Researcher: This site on the type IV pilus assembly protein PilZ, from Alphaproteobacteria, sets hydrophobic side chains on β-strands among charged and polar ones. A binder has to cover the greasy part without leaving its polar neighbours buried and unpartnered.

The target sequence is: MDEQRDERRKLPRHRTLKSARIVFGNLSQVFDCIIRNASDEGVLLKVSDTLAIPEEFLLYIDADHIRRPARAVWRTEDQIGVRFTGPAESTLKKGG

The starting minibinder, of 77 residues, is: MIVLEAKSLEELKEKIKEVLRELGASKEIEVIIYDDLNVDVELGNGEPVFVLSDWEDDELDVFLETRERLIIVRYRR

In silico complex, binder last:
Amino acid sequence: MDEQRDERRKLPRHRTLKSARIVFGNLSQVFDCIIRNASDEGVLLKVSDTLAIPEEFLLYIDADHIRRPARAVWRTEDQIGVRFTGPAESTLKKGG
Amino acid sequence: MIVLEAKSLEELKEKIKEVLRELGASKEIEVIIYDDLNVDVELGNGEPVFVLSDWEDDELDVFLETRERLIIVRYRR
């Protein structure tokens, strides 16, 4: 493995314990969750009831003021493995 | 869901490779564990393999999804 590859891998991937919201049902259903680990392609979520969450949803990451479309790829009793299915969209709205 | 336990980080890497080979990976597999205990997996051509991991309470879990079941390779310090 070359030195450039080694140095890239010494930098941590984005690790976060951010609060987030799982949103679905035409924005009418909201579940709180914790983002445990994140990458450009997906995220590990901790959530109290994984059975209540559909296979597809929007993930709102309020600290970053974004939302992303997402798909659940696996579940445990309190975790969901998530792959993003589209780009982040800003949730910022500026009213006068 | 199947949990495979490893007694060292080196054994963790080997078990991840074994699972991926059983799932049909025919290329060389590289498992990289960073200083913050994040984990990346790549094939010999540099192609990334999608994996997620979690480090909590002295336990590192690497989650490997299959069509039939979730496999967790777990190292506890």

How do they meet?

Modeller: All structures and binding effects here are computed, not measured. The binder's fourth strand runs along target Arg36 and Asn37, making backbone hydrogen bonds. Binder Phe50, Leu52, Phe63 and Leu70 cover a patch that includes target Val43, Leu44 and Trp74. Every substitution is in the binder, and each mutant is built on and compared with the reference, the best design so far.

Researcher: What does Glu65Tyr do?

Modeller: Glu65, on the fifth strand, lies against target Trp74. The mutant ranks better and becomes the reference. Tyr65 touches both target Val73 and Trp74, and an aromatic ring probably suits those nonpolar partners better than a carboxylate. The binder also shifts, bringing its Phe50 against target Trp74 and Val82, and its Asp54 into a salt bridge with target Arg15.

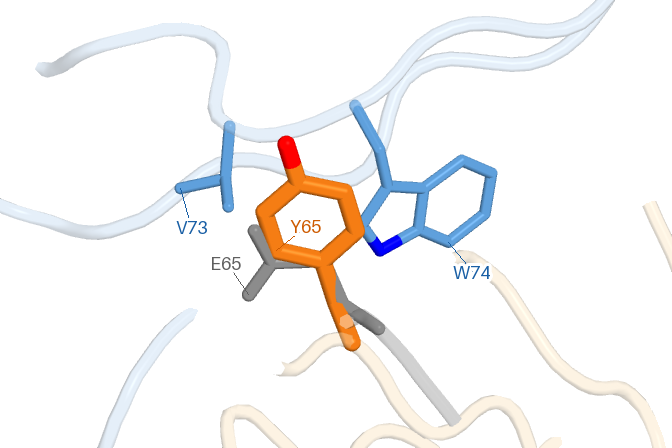
Glu65Tyr, with the old side chain in gray, the new one in orange, and target Val73 and Trp74 in blue. The close-ups each come from a single predicted structure, whose polar contacts are dashed; a bond that most other predictions lack is treated as absent in the text.

Researcher: And Phe50Tyr with Leu70Phe?

Modeller: Phe50, on the fourth strand, contacts target Glu41, Val73, Trp74, Gly81, Val82 and Arg83, while Leu70, on the sixth, rests on target Trp74. Predicted binding is greatly reduced. The binder moves, and Tyr50 retains only target Glu41, although Phe70 reaches target Trp74 and Thr76. A salt bridge to target Lys46 appears, but bonds to target Arg15 are lost. The added hydroxyl may be hard to bury, though either substitution could be responsible.

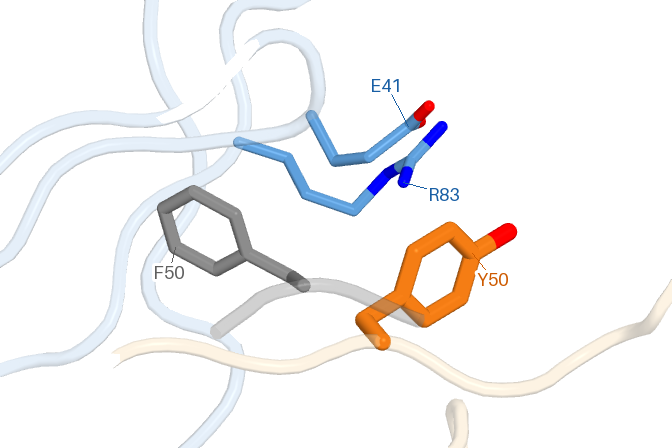
Phe50Tyr, shown with target Glu41 and Arg83.

Researcher: What about Glu56Tyr?

Modeller: Glu56, on the fourth strand, forms salt bridges with target Arg15 and Arg36. The calculation strongly disfavors the mutant and finds no reliable placement for it. A neutral ring cannot replace those charge pairs, which is the likely cause.

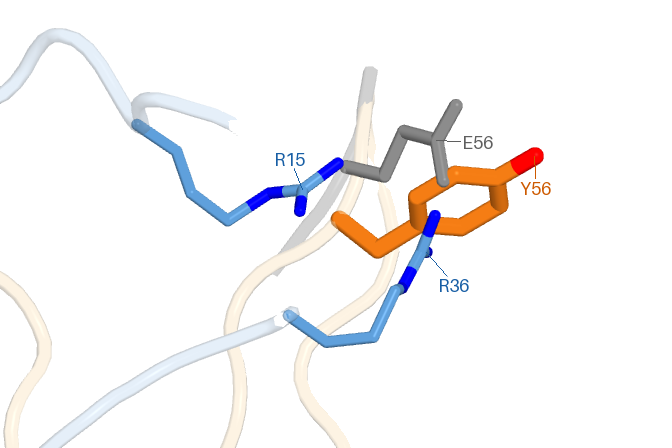
Glu56Tyr beside target Arg15 and Arg36.

Researcher: How does Ser53Thr with Leu70Gly fare?

Modeller: Ser53, on the fourth strand, hydrogen-bonds to target Asn37, partly through the backbone, and Leu70 covers target Trp74. This mutant ranks far worse, and its position on the target is uncertain. Threonine's methyl might crowd the strand pairing, while glycine removes a nonpolar contact and tends to destabilize strands. The two effects cannot be separated.

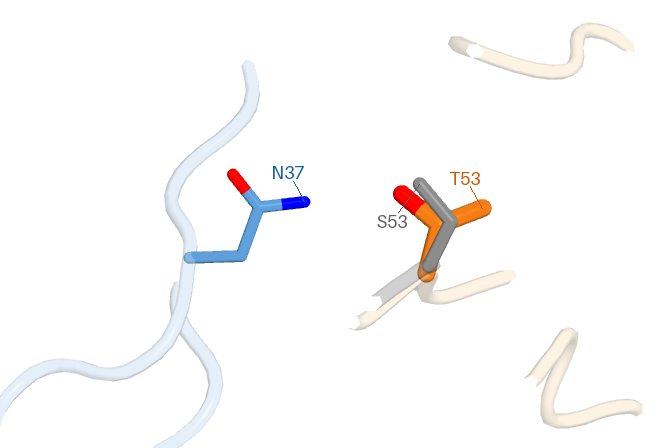
Ser53Thr next to target Asn37.

Researcher: What about Leu70Met alone?

Modeller: This replaces the same leucine against target Trp74, and it is predicted to be very harmful. No trustworthy complex emerges. Hydrophobicity alone seems insufficient here, and leucine's compact, branched shape may fit better than a flexible chain.

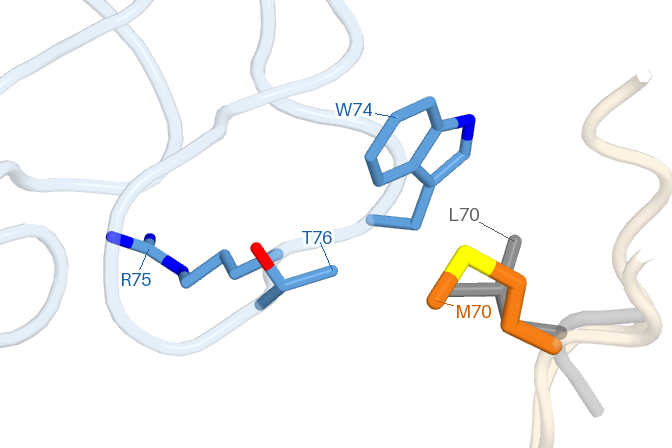
Leu70Met with target Trp74, Arg75 and Thr76.

Researcher: And Asp35Asn?

Modeller: Asp35 sits in a binder loop and has no consistent contact with the target. Predicted binding is sharply reduced, with no dependable bound arrangement. The contacts do not explain this result.

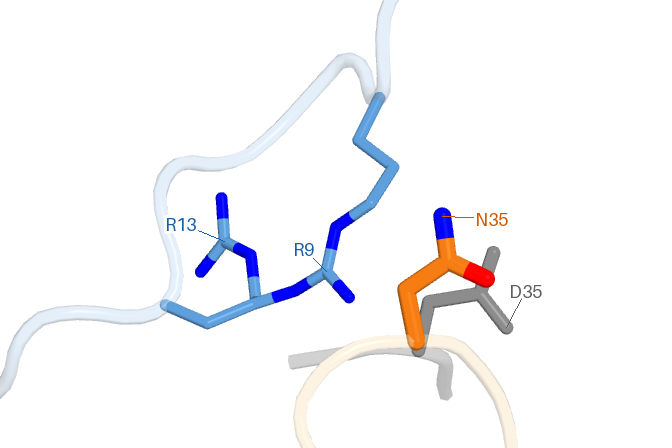
Asp35Asn, shown with target Arg9 and Arg13.

Researcher: What happens with Trp55Glu and Tyr65Phe?

Modeller: Trp55, on the fourth strand, makes a backbone hydrogen bond to target Arg15, and Tyr65 lies over target Val73 and Trp74. The pair is heavily disfavored by the calculation, which cannot place the binder with confidence. Glutamate may support the strand less well than tryptophan, or the tyrosine hydroxyl may matter, but neither substitution is tested alone.

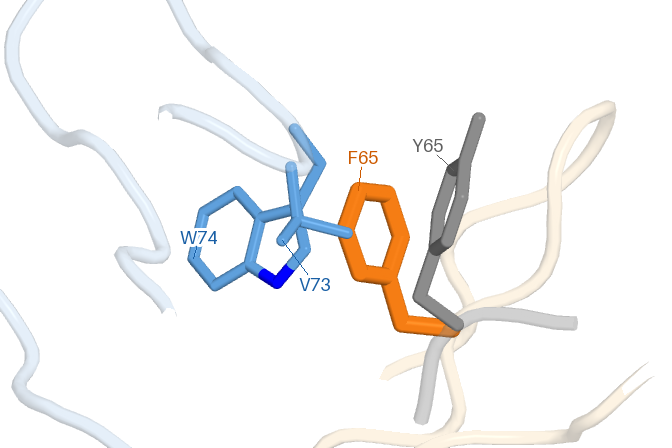
Tyr65Phe beside target Val73 and Trp74.

Researcher: What about Glu68Gly with Arg69Lys?

Modeller: Glu68 is in a loop and Arg69 begins the sixth strand, and neither keeps in touch with the target. Predicted binding is improved, so both substitutions enter the reference. The new residues also lack stable target contacts, but binder Val51 gains a backbone hydrogen bond to target Glu41. Glycine might ease the turn and let the sheet settle, though the benefit cannot be assigned to either change.

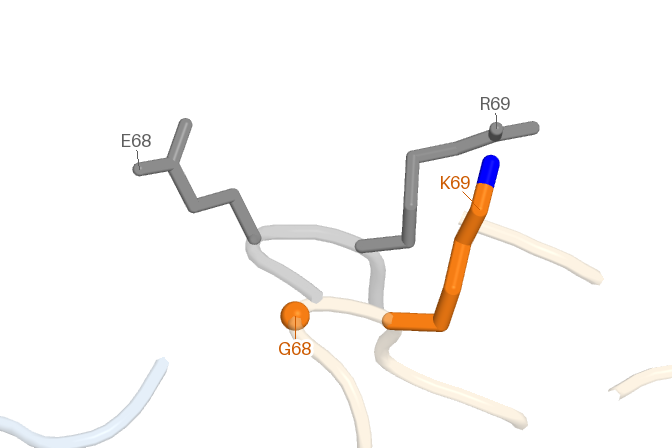
Glu68Gly and Arg69Lys, with no target residue near enough to be drawn.

Researcher: And Asp54Gln with Phe63Leu?

Modeller: Asp54, on the fourth strand, pairs its charge with target Arg15 and Arg36 and touches target Leu44. Phe63, on the fifth, sits against target Leu44, Trp74 and Gln79. The mutant ranks much worse and has no well-defined binding mode. It gives up both a negative charge and a broad ring, and either loss could account for that.

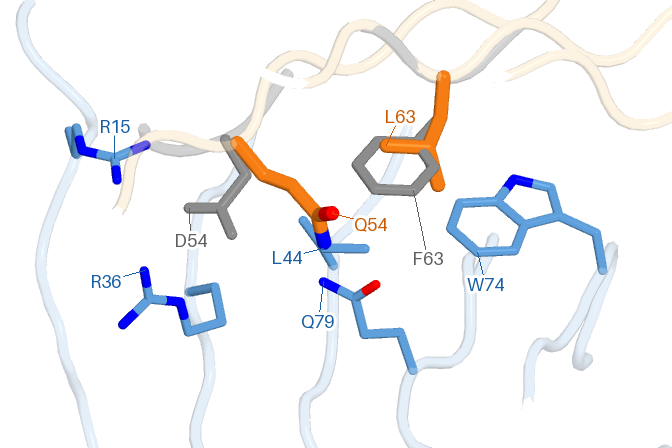
Asp54Gln and Phe63Leu among target Arg15, Arg36, Leu44, Trp74 and Gln79.

Researcher: How does Ile32Thr with Leu52Phe compare?

Modeller: Ile32, on the second strand, makes no lasting target contact. Leu52, on the fourth, meets target Val43, Leu44 and Gly81. The calculation favors this mutant, and it becomes the reference. Thr32 stays out of the interface, while Phe52 lies on target Gly42, Val43 and Leu44. Nearby, binder Phe50 gives up target Glu41, Trp74 and Gly81. A flat ring plausibly fits well over the surface that a glycine leaves open, but Thr32 may contribute too.

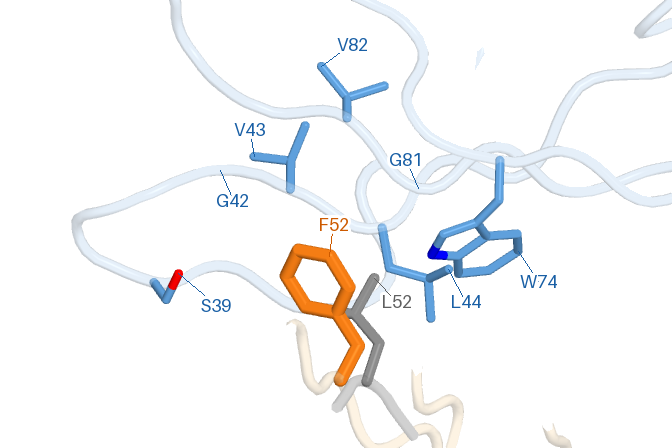
Leu52Phe with target Ser39, Gly42, Val43, Leu44, Trp74, Gly81 and Val82.

Researcher: What does Phe63Tyr do?

Modeller: Phe63 still contacts target Leu44, Trp74 and Gln79. Predicted binding is essentially unchanged, and the reference keeps phenylalanine. Tyr63 preserves those contacts and adds a hydrogen bond to target Gln79, which perhaps only repays the cost of taking the hydroxyl out of water.

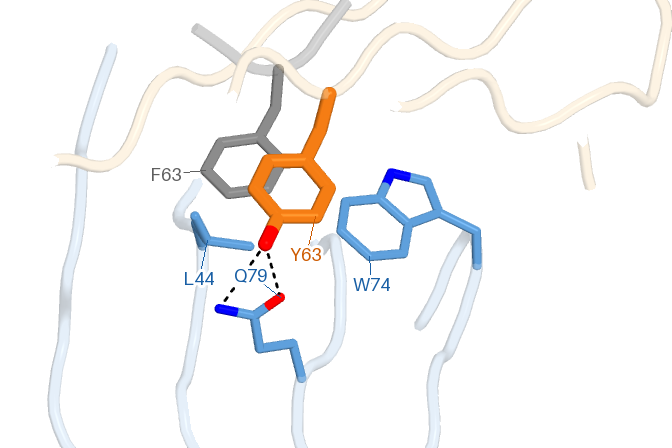
Phe63Tyr beside target Leu44, Trp74 and Gln79.

Researcher: And Asn38Tyr with Leu70Phe?

Modeller: Binder Asn38, on the third strand, hydrogen-bonds to target Asn37, and Leu70 leans on target Trp74. Together the substitutions are predicted to be very harmful. Tyr38 only grazes target Asn37, Phe70 contacts target Trp74 and Thr76, and binder Trp55 loses its contact with target Arg15. The missing hydrogen bond may matter, as may the extra bulk at position 70.

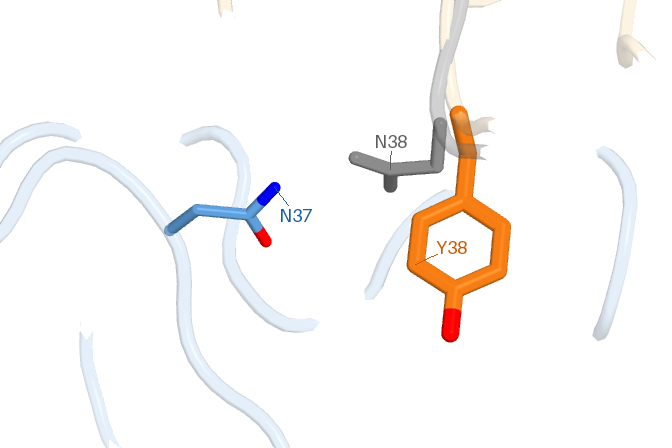
Asn38Tyr, shown with target Asn37.

Researcher: What about Phe52Tyr with Glu56Lys?

Modeller: Phe52 covers target Gly42, Val43 and Leu44, and Glu56 has a salt bridge to target Arg36. The mutant ranks far worse. In a shifted complex, Tyr52 touches target Arg13, Val43, Leu44, Trp74 and Gly81 and hydrogen-bonds to the backbone of target Val82, which binder Phe50 no longer reaches. Lys56 ends up close to target Lys46. Trading attraction for repulsion is a plausible cause, although the tyrosine may share the blame.

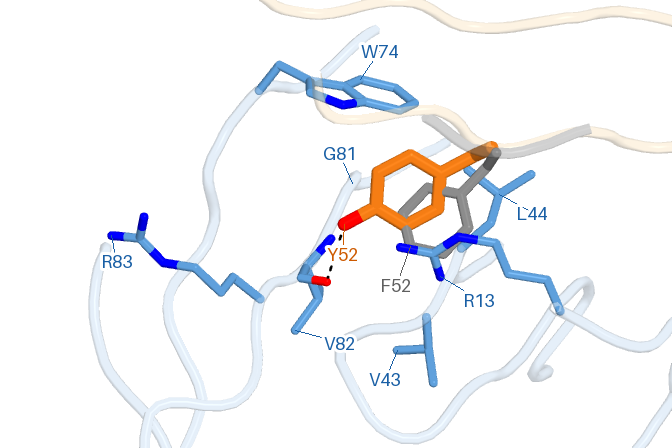
Phe52Tyr among target Arg13, Val43, Leu44, Trp74, Gly81, Val82 and Arg83.

Researcher: How does Asn38Tyr fare alongside Phe63Tyr?

Modeller: Asn38 bonds to target Asn37, and Phe63 meets target Leu44, Trp74 and Gln79. This combination is strongly disfavored by the calculation. Tyr38 touches target Arg13 and keeps a hydrogen bond to target Asn37, Tyr63 again bonds to target Gln79, and binder Phe52 gains target Gly81. Since Phe63Tyr alone is predicted to be harmless, Asn38Tyr is the likely cause. The contacts do not show why, because here the hydrogen bond survives.

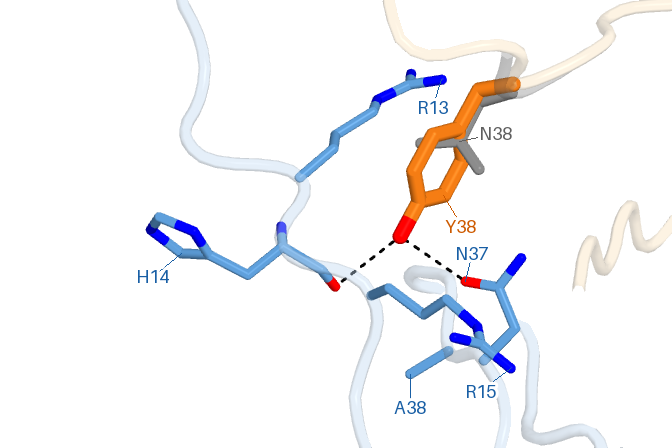
Asn38Tyr with target Arg13, His14, Arg15, Asn37 and Ala38.

Researcher: And Phe50Met with Ser53Gln?

Modeller: Phe50 now rests against target Val73, Val82 and Arg83, while Ser53 hydrogen-bonds to target Asn37. Predicted binding is much reduced. Met50 keeps target Val73 and Arg83 only, and Gln53 bonds to target Arg13 instead. As the binder shifts, it gains contacts with target Pro12, Arg13 and Trp74, but its Asn38 loses the bond to target Asn37 and its Phe52 leaves target Gly42. The new contacts apparently cannot replace the original pairing, whichever substitution disturbs it.

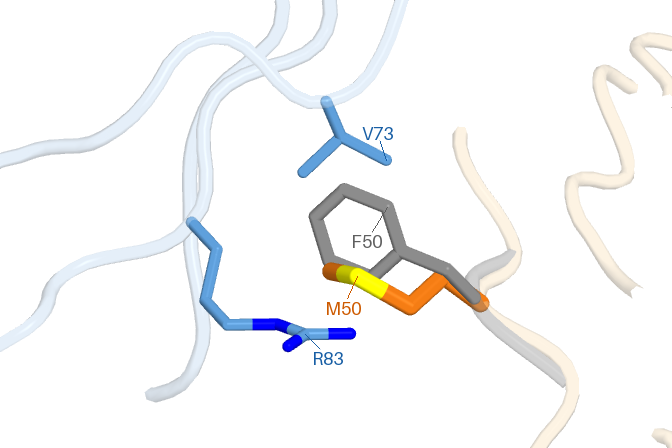
Phe50Met beside target Val73 and Arg83.

Researcher: What happens with Asp54Glu and Phe63Leu?

Modeller: In this reference, Asp54 forms a salt bridge with target Arg36, touches target Leu44 and hydrogen-bonds to target Gln79. Phe63 lies on target Leu44, Trp74 and Gln79. The mutant ranks far worse, with no credible docked structure. Keeping the charge is therefore not enough in this pair. The longer acid may fit poorly, or the loss of the ring may be decisive.

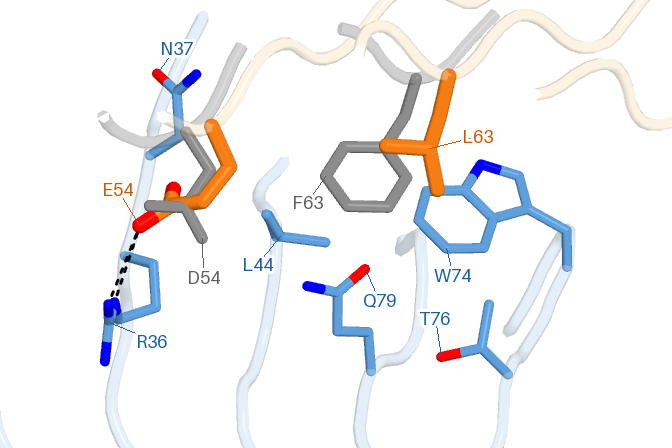
Asp54Glu and Phe63Leu with target Arg36, Asn37, Leu44, Trp74, Thr76 and Gln79.

Researcher: Which design is best overall?

Modeller: The one carrying Ile32Thr, Leu52Phe, Glu65Tyr, Glu68Gly and Arg69Lys. It ranks far better than the start, and its interface is predicted with confidence.

Its sequence is: MIVLEAKSLEELKEKIKEVLRELGASKEIEVTIYDDLNVDVELGNGEPVFVFSDWEDDELDVFLYTRGKLIIVRYRR

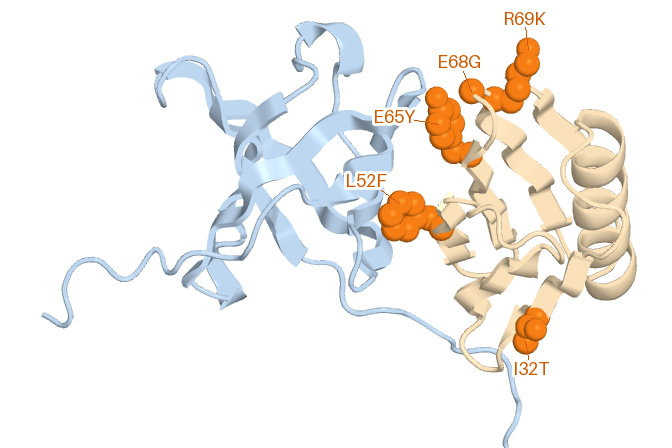
The whole final complex, with the target in pale blue, the binder in pale orange, and side chains that differ from the start as orange spheres.

Researcher: So what does this target want from a binder?

Modeller: The predictions favor a largely aromatic face over the target's hydrophobic patch. That means binder Phe50 at target Val73, Val82 and Arg83, Phe52 over target Gly42 to Leu44, phenylalanine or tyrosine at 63 against target Leu44 and Trp74, and Tyr65 and Leu70 around target Trp74. Beside that face, they favor small polar side chains, Asn38 and Ser53, bonded to target Asn37, and acids at 54 and 56 facing target Arg36. Away from the interface, they favor keeping binder Asp35 and adopting Gly68 with Lys69.

They argue most directly against methionine at 70 and tyrosine at 56 or 38. Lysine at 56, leucine at 63, glycine or phenylalanine at 70, tyrosine at 50 or 52, and larger residues at 53 or 54 are also suspect, though each appears only alongside another substitution. Extra contacts alone do not improve predicted binding, so the safer course is to fit the hydrophobic patch while preserving the polar pairing next to it.